The target was holo-[acyl-carrier-protein] synthase from Planctomycetia, an enzyme that attaches a phosphopantetheine arm to acyl carrier protein. Its binding site was mostly helical, with contributions from a strand and a loop, and the binder was a nanobody (VHH).

Target sequence: MEILGLGTQVMECARVRQLLDEHADAFLRQVYTDREVRFCNAKRQTTEQYTALWAAKEAVFRALGTTWKRGMNWTDVEIFCDPGTPPHATVSGATRELMTARGANHVMLTLAFCRSFATATAIAGRAAGPPVPEDTALDD

Starting nanobody sequence: EVQLVESGGGLVQPGRSLTLSCAASGFDVDENLVGWYRQAPGKQRELVAAIYPEELYYADSVKGRFTISRDNAKNSIYLQMNSLRPEDTALYYCAALILPQYETYWGQGTQVTVSS

The two are predicted to dock like this:
Amino acid sequence: MEILGLGTQVMECARVRQLLDEHADAFLRQVYTDREVRFCNAKRQTTEQYTALWAAKEAVFRALGTTWKRGMNWTDVEIFCDPGTPPHATVSGATRELMTARGANHVMLTLAFCRSFATATAIAGRAAGPPVPEDTALDD
Amino acid sequence: EVQLVESGGGLVQPGRSLTLSCAASGFDVDENLVGWYRQAPGKQRELVAAIYPEELYYADSVKGRFTISRDNAKNSIYLQMNSLRPEDTALYYCAALILPQYETYWGQGTQVTVSS
């Protein structure tokens, strides 16, 4: 894989706990997809999991050479943490357009947390695939 | 500095209407998450309605009766409350969550009492 960018983010779990406690759906709808909410709510370390997913979204933005800005949604980045597989992300919306414009077609992701903090690191790159037809038109 | 000042609360009979106002300063209401919350005696504070940059939210208990709106020129948000019921009795708070960090600011609250 050709590496085009790298981003990392650290977030305090206590900060996210306060937002969840005080604002619930008002905050959740801005940052997380319905699937992500269901995933986090199923975990014992619920707050830490929410914090890790939010950190992961910002790490993806940073790997693309930006941060969250108006016109972009955190839900453009959806995080998947299935058991037995590495975490991964999908990118949509305005953020996908930025990703394509920077020549990236793949995002690698790792995340970790403890009681106090969560962190994530993302790499944006161009994955080498099978040989492509000579006239591929998908590099836009 | 961020400030939120609620007004418009009072005592009304069931079935009547009230409009709550929240005057904001120190941030722009059209660039941040702002909303109305309420706390009835002995209950947890709950979200009533919120206005996001691109969408609106209403709690199920108020859908069809309450309308949140924003006046960017006056930097204010409003809650139009129609068909009021005794269970709407609560202290109503305006809140702002400042993007991108969602730092939270609360108003002092305005009391709404729905009683015969």

All structures and binding outcomes here were predicted by computation, and none was measured. Residues are numbered sequentially along each chain, not by an antibody scheme. Each variant was built on the best design so far and compared with it, and its mutations were kept only if it came out ahead.

The first variant carried Thr104→Gln in CDR3, where the threonine lay against the target's His23 and formed a hydrogen bond with it. This was a far poorer predicted binder, and no reliable model of the complex emerged. Glutamine can also form hydrogen bonds, but its extra length may have been a poor match for such a close contact.

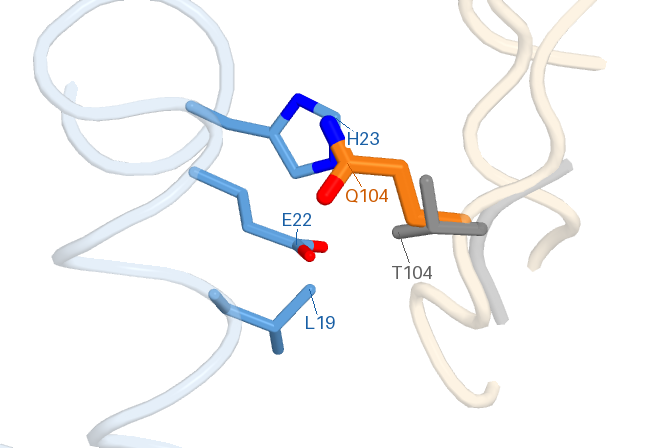
Thr104→Gln near target Leu19, Glu22 and His23, with the old side chain in gray, the new one in orange and target residues in blue. Here and below, any dashes link polar atoms that lie close in one sampled model; only those that persist from model to model count as bonds in the text.

In CDR1, Leu33→Arg replaced a leucine that rested on target Ala26 and Gln30. The variant was predicted to bind much more weakly and could not be placed on the target with confidence. A long, charged side chain probably did not suit a spot facing the small, nonpolar alanine.

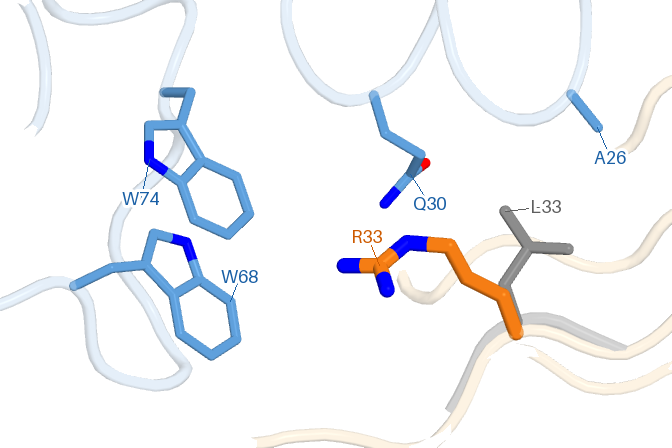
Leu33→Arg with target Ala26, Gln30, Trp68 and Trp74.

Leu97→Gly removed a CDR3 side chain that packed against the target's His23. The result was expected to be a far weaker binder, and its position on the target was uncertain. Glycine offers no side chain to pack and loosens the backbone, either of which could have mattered.

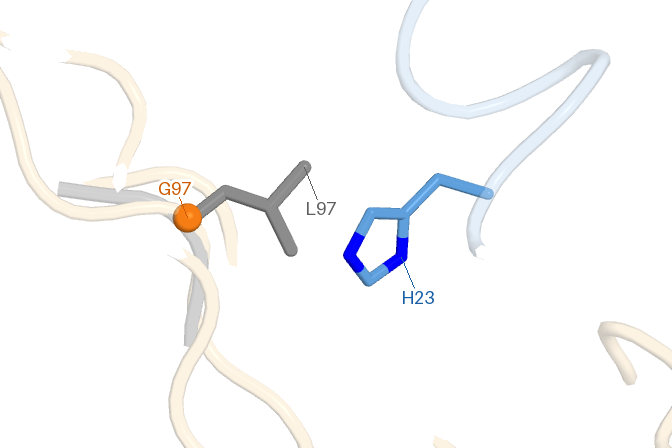
Leu97→Gly beside target His23.

The next variant paired Asn32→Ser with Tyr102→Asn. Asn32, in CDR1, only grazed target Arg70. Tyr102, in CDR3, made a backbone hydrogen bond to target Arg15 and sat among the target's Leu19, Phe27, Gln30, Val31 and Trp54. Predicted binding was much weaker, with no dependable pose. Losing an aromatic ring from that largely hydrophobic patch seemed the likelier cause, though the mutations were not tested separately.

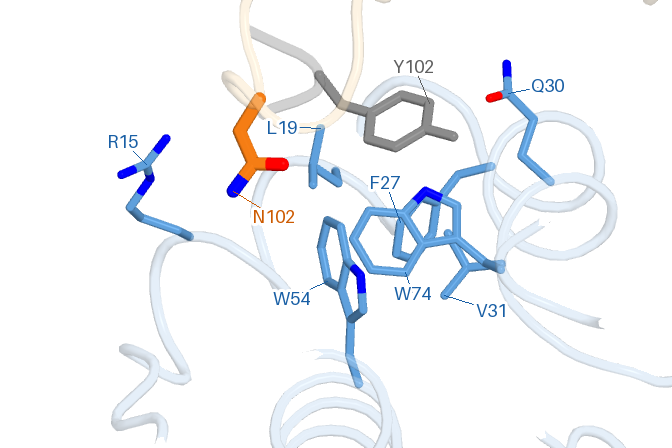
Tyr102→Asn amid target Arg15, Leu19, Phe27, Gln30, Val31, Trp54 and Trp74.

Tyr52→Gln changed a CDR2 tyrosine that touched target Ala26 and Gln30 and hydrogen-bonded to the alanine's backbone. The variant was predicted to bind about as well as before and was not kept. The glutamine only brushed those residues, while other contacts came and went: the binder's Thr104 gained a hydrogen bond to target Glu22, for example, and its Trp106 left target His23. Gains and losses may have roughly cancelled.

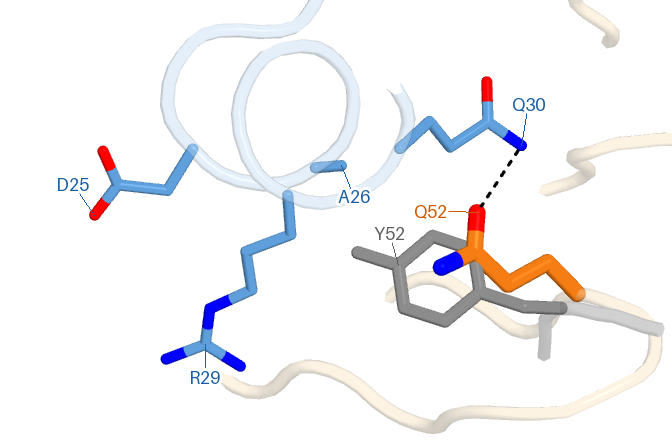
Tyr52→Gln with target Asp25, Ala26, Arg29 and Gln30.

Also in CDR2, Tyr57→Phe took the hydroxyl off a ring that leaned on target Arg29. This was a better predicted binder and became the best design so far. The phenylalanine met both Ala26 and Arg29 of the target, perhaps because a less polar ring settled more easily beside the alanine. Elsewhere, binder Leu97 reached target Leu19 and binder Thr104 bonded to target Glu22, although binder Tyr52 lost its hold on target Ala26.

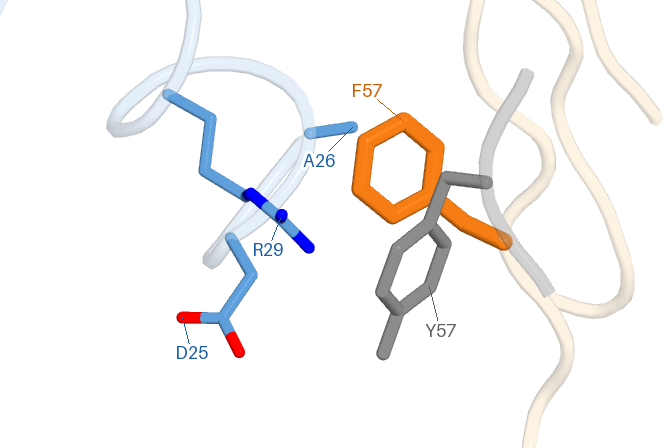
Tyr57→Phe beside target Asp25, Ala26 and Arg29.

With Phe57 in place, Glu55→Met was combined with Leu97→Gln. Glu55, in CDR2, formed a salt bridge with target Arg29, and Leu97 touched target Leu19 and His23. The pair made a much poorer predicted binder, for which no convincing complex was found. One mutation removed a complementary charge and the other put a polar amide at a packing position, so either could have been responsible.

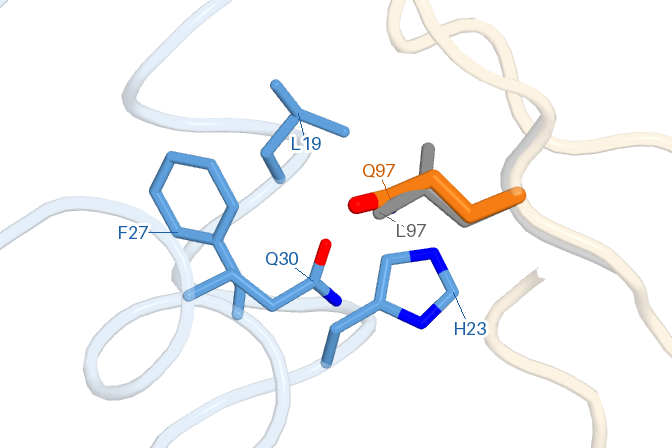
Leu97→Gln with target Leu19, His23, Phe27 and Gln30.

Glu31→Val altered a CDR1 residue joined to target Arg70 by a backbone hydrogen bond. The variant was expected to be a far weaker binder. Valine packed against the arginine in place of that bond, and the binder's Phe57 lost contact with target Ala26. These modest changes did not readily explain so large a drop.

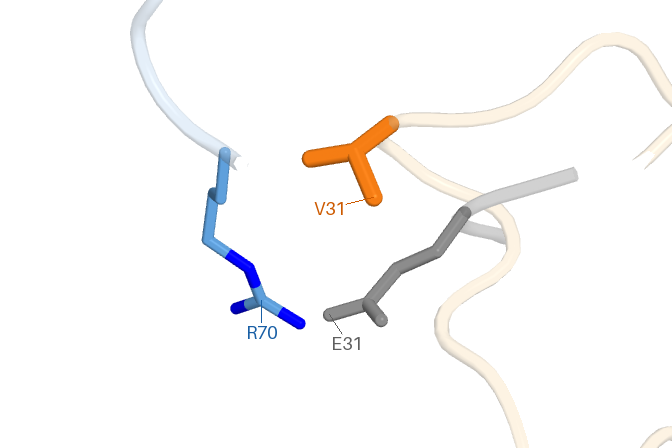
Glu31→Val beside target Arg70.

Two CDR3 mutations followed, Leu99→Ala and Glu103→Arg. Leu99 lay against target Trp68 and made a backbone hydrogen bond to target Arg70, while Glu103 scarcely reached target Arg15. This variant was predicted to bind more tightly, so both mutations were carried forward. Ala99 kept the leucine's contacts, Arg103 found no steady partner, and binder Leu33 gained contact with target His23. The contacts gave no clear reason for the gain, and neither mutation could be credited alone.

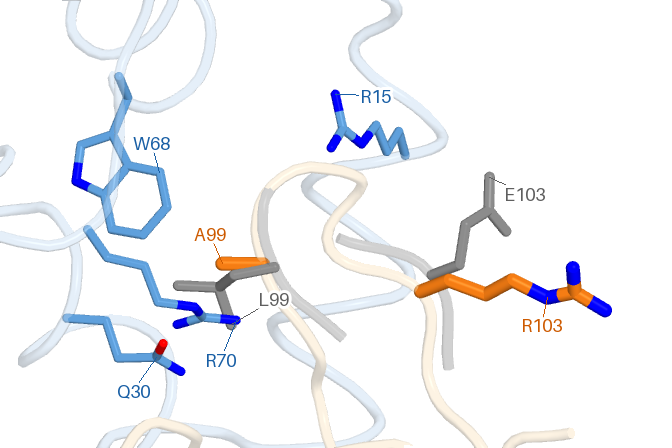
Leu99→Ala and Glu103→Arg with target Arg15, Gln30, Trp68 and Arg70.

Tyr52→Phe and Tyr102→Arg were then made together. By now Tyr52 rested on target Gln30, and Tyr102 lay against target Trp54 and Trp74, with a hydrogen bond to the latter. The outcome was a far poorer predicted binder whose pose could not be trusted. Placing a charge beside the tryptophans was the more drastic change and the likelier cause.

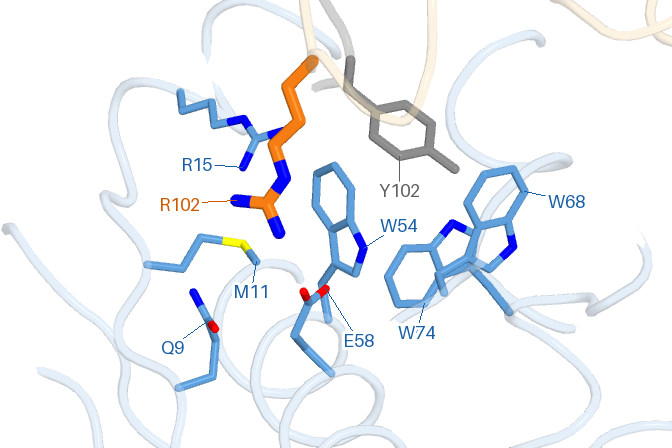
Tyr102→Arg with target Gln9, Met11, Arg15, Trp54, Glu58, Trp68 and Trp74.

Another variant joined Glu31→Val to Tyr102→Arg. In the best design so far, Glu31 held target Arg70 through packing, a salt bridge and a backbone hydrogen bond, while Tyr102 met the same tryptophans. Much weaker binding was predicted, again without a reliable complex. The shared Tyr102→Arg suggested that arginine was a poor substitute for the ring, although neither variant isolated it.

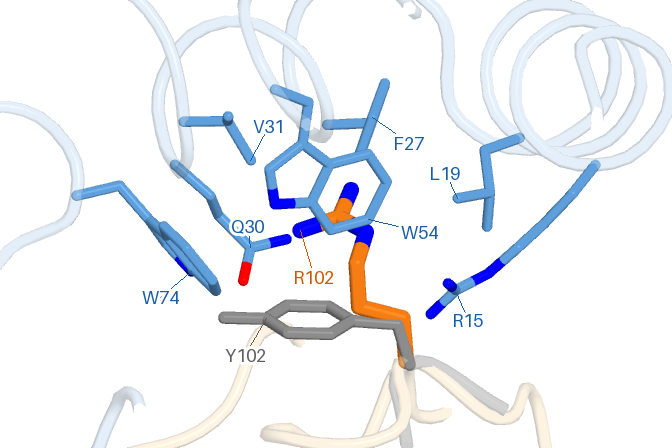
Tyr102→Arg amid target Arg15, Leu19, Phe27, Gln30, Val31, Trp54 and Trp74.

Tyr52→Phe and Phe57→Trp changed two CDR2 rings, the first touching target Gln30 and the second target Asp25, Ala26 and Arg29. This variant was expected to be a weaker binder. The nanobody shifted, with Phe52 spreading over target Ala26, Phe27 and Gln30 and Trp57 keeping only the alanine. The binder's Glu31 and Asn32 lost hydrogen bonds to target Arg70, so accommodating the new rings may have come at the expense of CDR1.

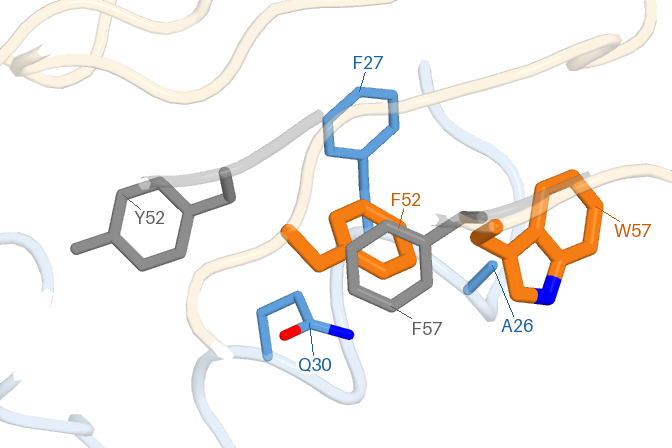
Tyr52→Phe and Phe57→Trp with target Ala26, Phe27 and Gln30.

Next came Tyr52→Arg with Leu97→Asp, at residues that contacted the target's Gln30 and its Leu19 and His23, respectively. The variant was predicted to bind far more weakly, and its placement was unresolved. Both mutations put charges at packing positions, where shedding water was probably costly.

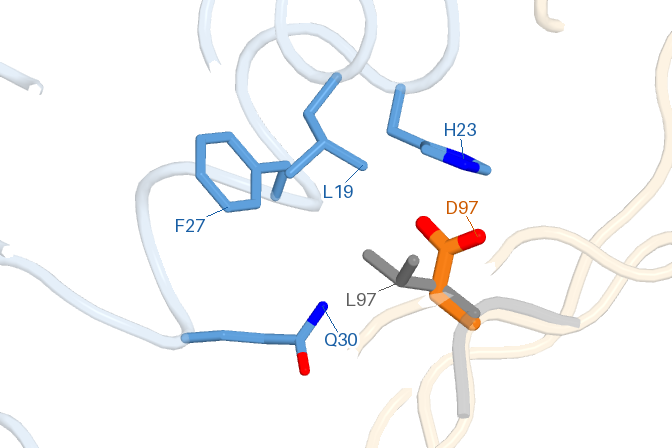
Leu97→Asp with target Leu19, His23, Phe27 and Gln30.

Leu97→Asp was also tried with Pro100→Leu. Leu97 lay on target Leu19 and His23, and the CDR3 proline on target Trp68. This too was a much poorer predicted binder with no credible pose. The proline's role could not be separated out, but glycine, glutamine and aspartate at binder position 97 had now all accompanied large losses, suggesting a need for hydrophobic bulk there.

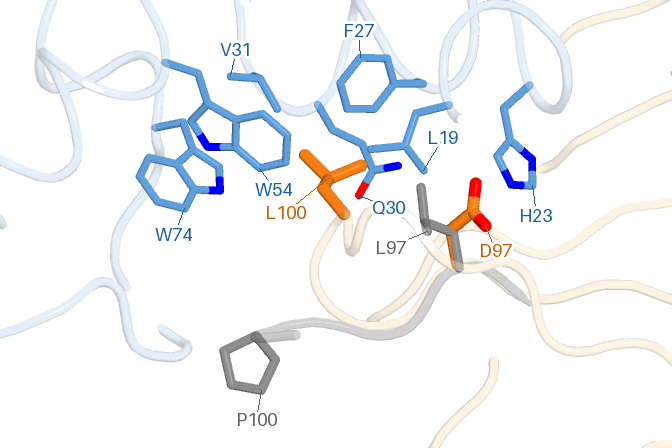
Leu97→Asp and Pro100→Leu with target Leu19, His23, Phe27, Gln30, Val31, Trp54 and Trp74.

Glu31→Val and Phe57→Asp replaced the glutamate paired with target Arg70 and the ring covering target Asp25, Ala26 and Arg29. The result was expected to be a far weaker binder. In a shifted pose, Val31 just grazed target Trp68, Asp57 had no lasting contact, and the binder's Tyr37 lost its hydrogen bond to target His23. The binder's own Arg70 also approached the target's Arg70. Lost packing and repulsion between like charges may both have contributed.

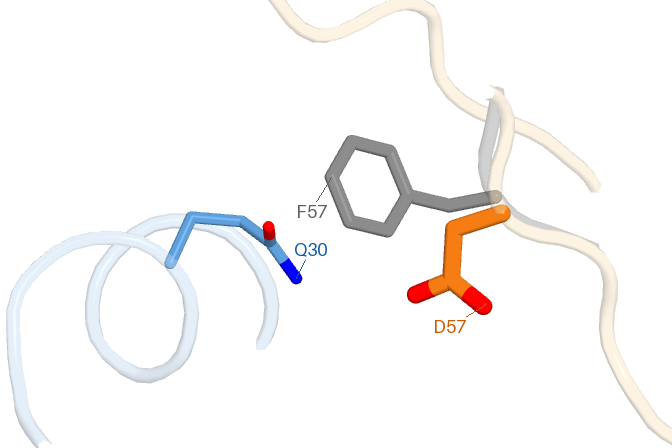
Phe57→Asp shown with target Gln30.

Glu31→Val was then paired with Pro100→Ala, changing the residues that engaged target Arg70 and Trp68, respectively. The variant was predicted to bind more tightly and became the best design so far. Val31 packed against both of those target residues, while the binder's Asp28 and Asp30 formed salt bridges with the arginine. Ala100 only skimmed target Trp68 and Trp74, and binder Ala99 left target Trp68 and met target Trp54.

Glu31→Val alone had been harmful in an earlier design, so its effect apparently depended on its surroundings. Replacing the proline may have let the loops settle differently, but Pro100→Ala was never tested alone.

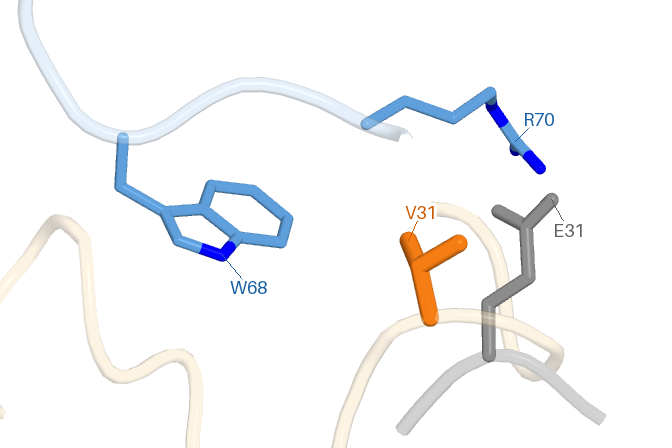
Glu31→Val beside target Trp68 and Arg70.

On this new background, Thr104→Leu replaced a threonine that hydrogen-bonded to target Glu22 and His23. It was a far poorer predicted binder. The leucine made only glancing contact with target Leu19 and Glu22, the nanobody moved, and its Asp28 lost the salt bridge to target Arg70. Together with the glutamine result, this suggested that the position needed a small side chain bearing a hydroxyl.

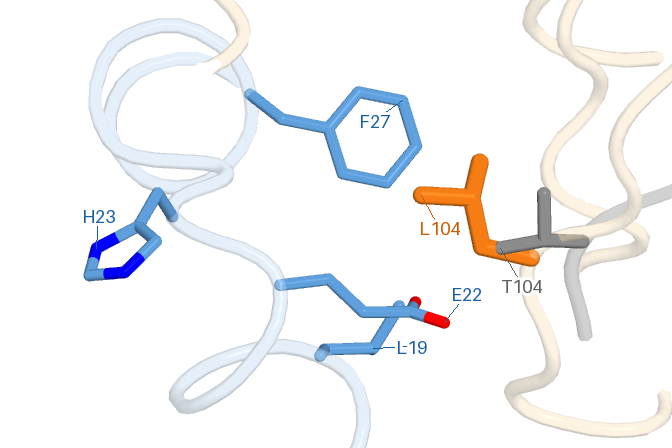
Thr104→Leu with target Leu19, Glu22, His23 and Phe27.

Phe57→Leu was combined with Arg103→Lys. The ring sat against target Ala26 and Arg29, while Arg103 lightly touched target Arg15 and Leu19. This variant was predicted to bind more weakly. Leu57 kept only the alanine contact, and Lys103 had no consistent partner. Lost packing against target Arg29 was a plausible cause, though an effect of the lysine could not be excluded.

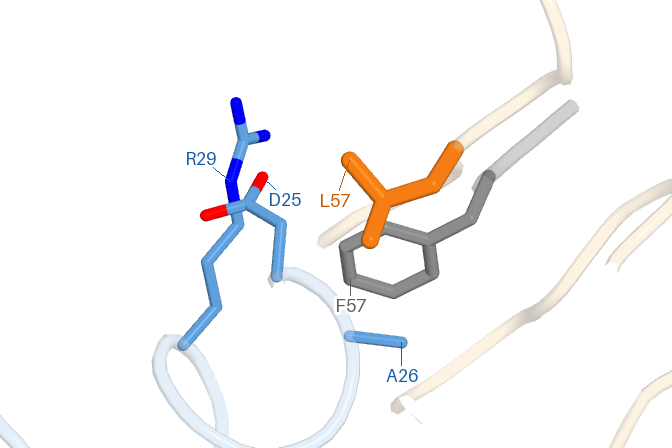
Phe57→Leu beside target Asp25, Ala26 and Arg29.

The best design overall carried Glu31→Val, Tyr57→Phe, Leu99→Ala, Pro100→Ala and Glu103→Arg. It was a far better predicted binder than the starting nanobody, and its interface was modelled with confidence.

Final nanobody sequence: EVQLVESGGGLVQPGRSLTLSCAASGFDVDVNLVGWYRQAPGKQRELVAAIYPEELFYADSVKGRFTISRDNAKNSIYLQMNSLRPEDTALYYCAALIAAQYRTYWGQGTQVTVSS

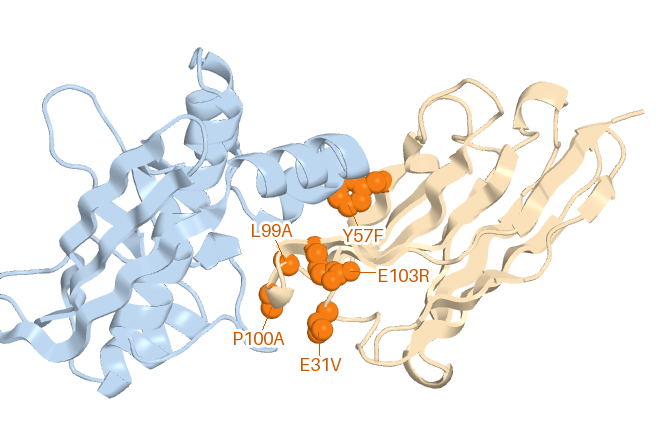
The whole final complex, with the target in pale blue, the binder in pale orange and the side chains that differ from the start as orange spheres.

Against this target, the predictions favored a binder anchored by three CDR3 residues. Hydrophobic Leu97 covered target Leu19, His23 and Phe27, and small, polar Thr104 hydrogen-bonded to target Glu22 and His23. Aromatic Tyr102 lay against target Met11, Arg15 and Trp54 and bonded to target Glu58. The binder's nonpolar Leu33 and framework Tyr37 completed the packing around target His23.

In CDR2, the predictions favored phenylalanine at position 57 against target Ala26 and Arg29, with binder Glu55 supplying the arginine's counter-charge, while position 52 tolerated glutamine. Toward the target's loop, they favored the binder's acidic Asp28 and Asp30 around target Arg70, and valine at binder position 31 only in company with alanines at 99 and 100. They disfavored arginine at binder position 33, longer side chains at 104, glycine or polar residues at 97, and loss of the ring at 57 or 102, although the evidence on those rings and on polar residues at 97 came only from paired mutations.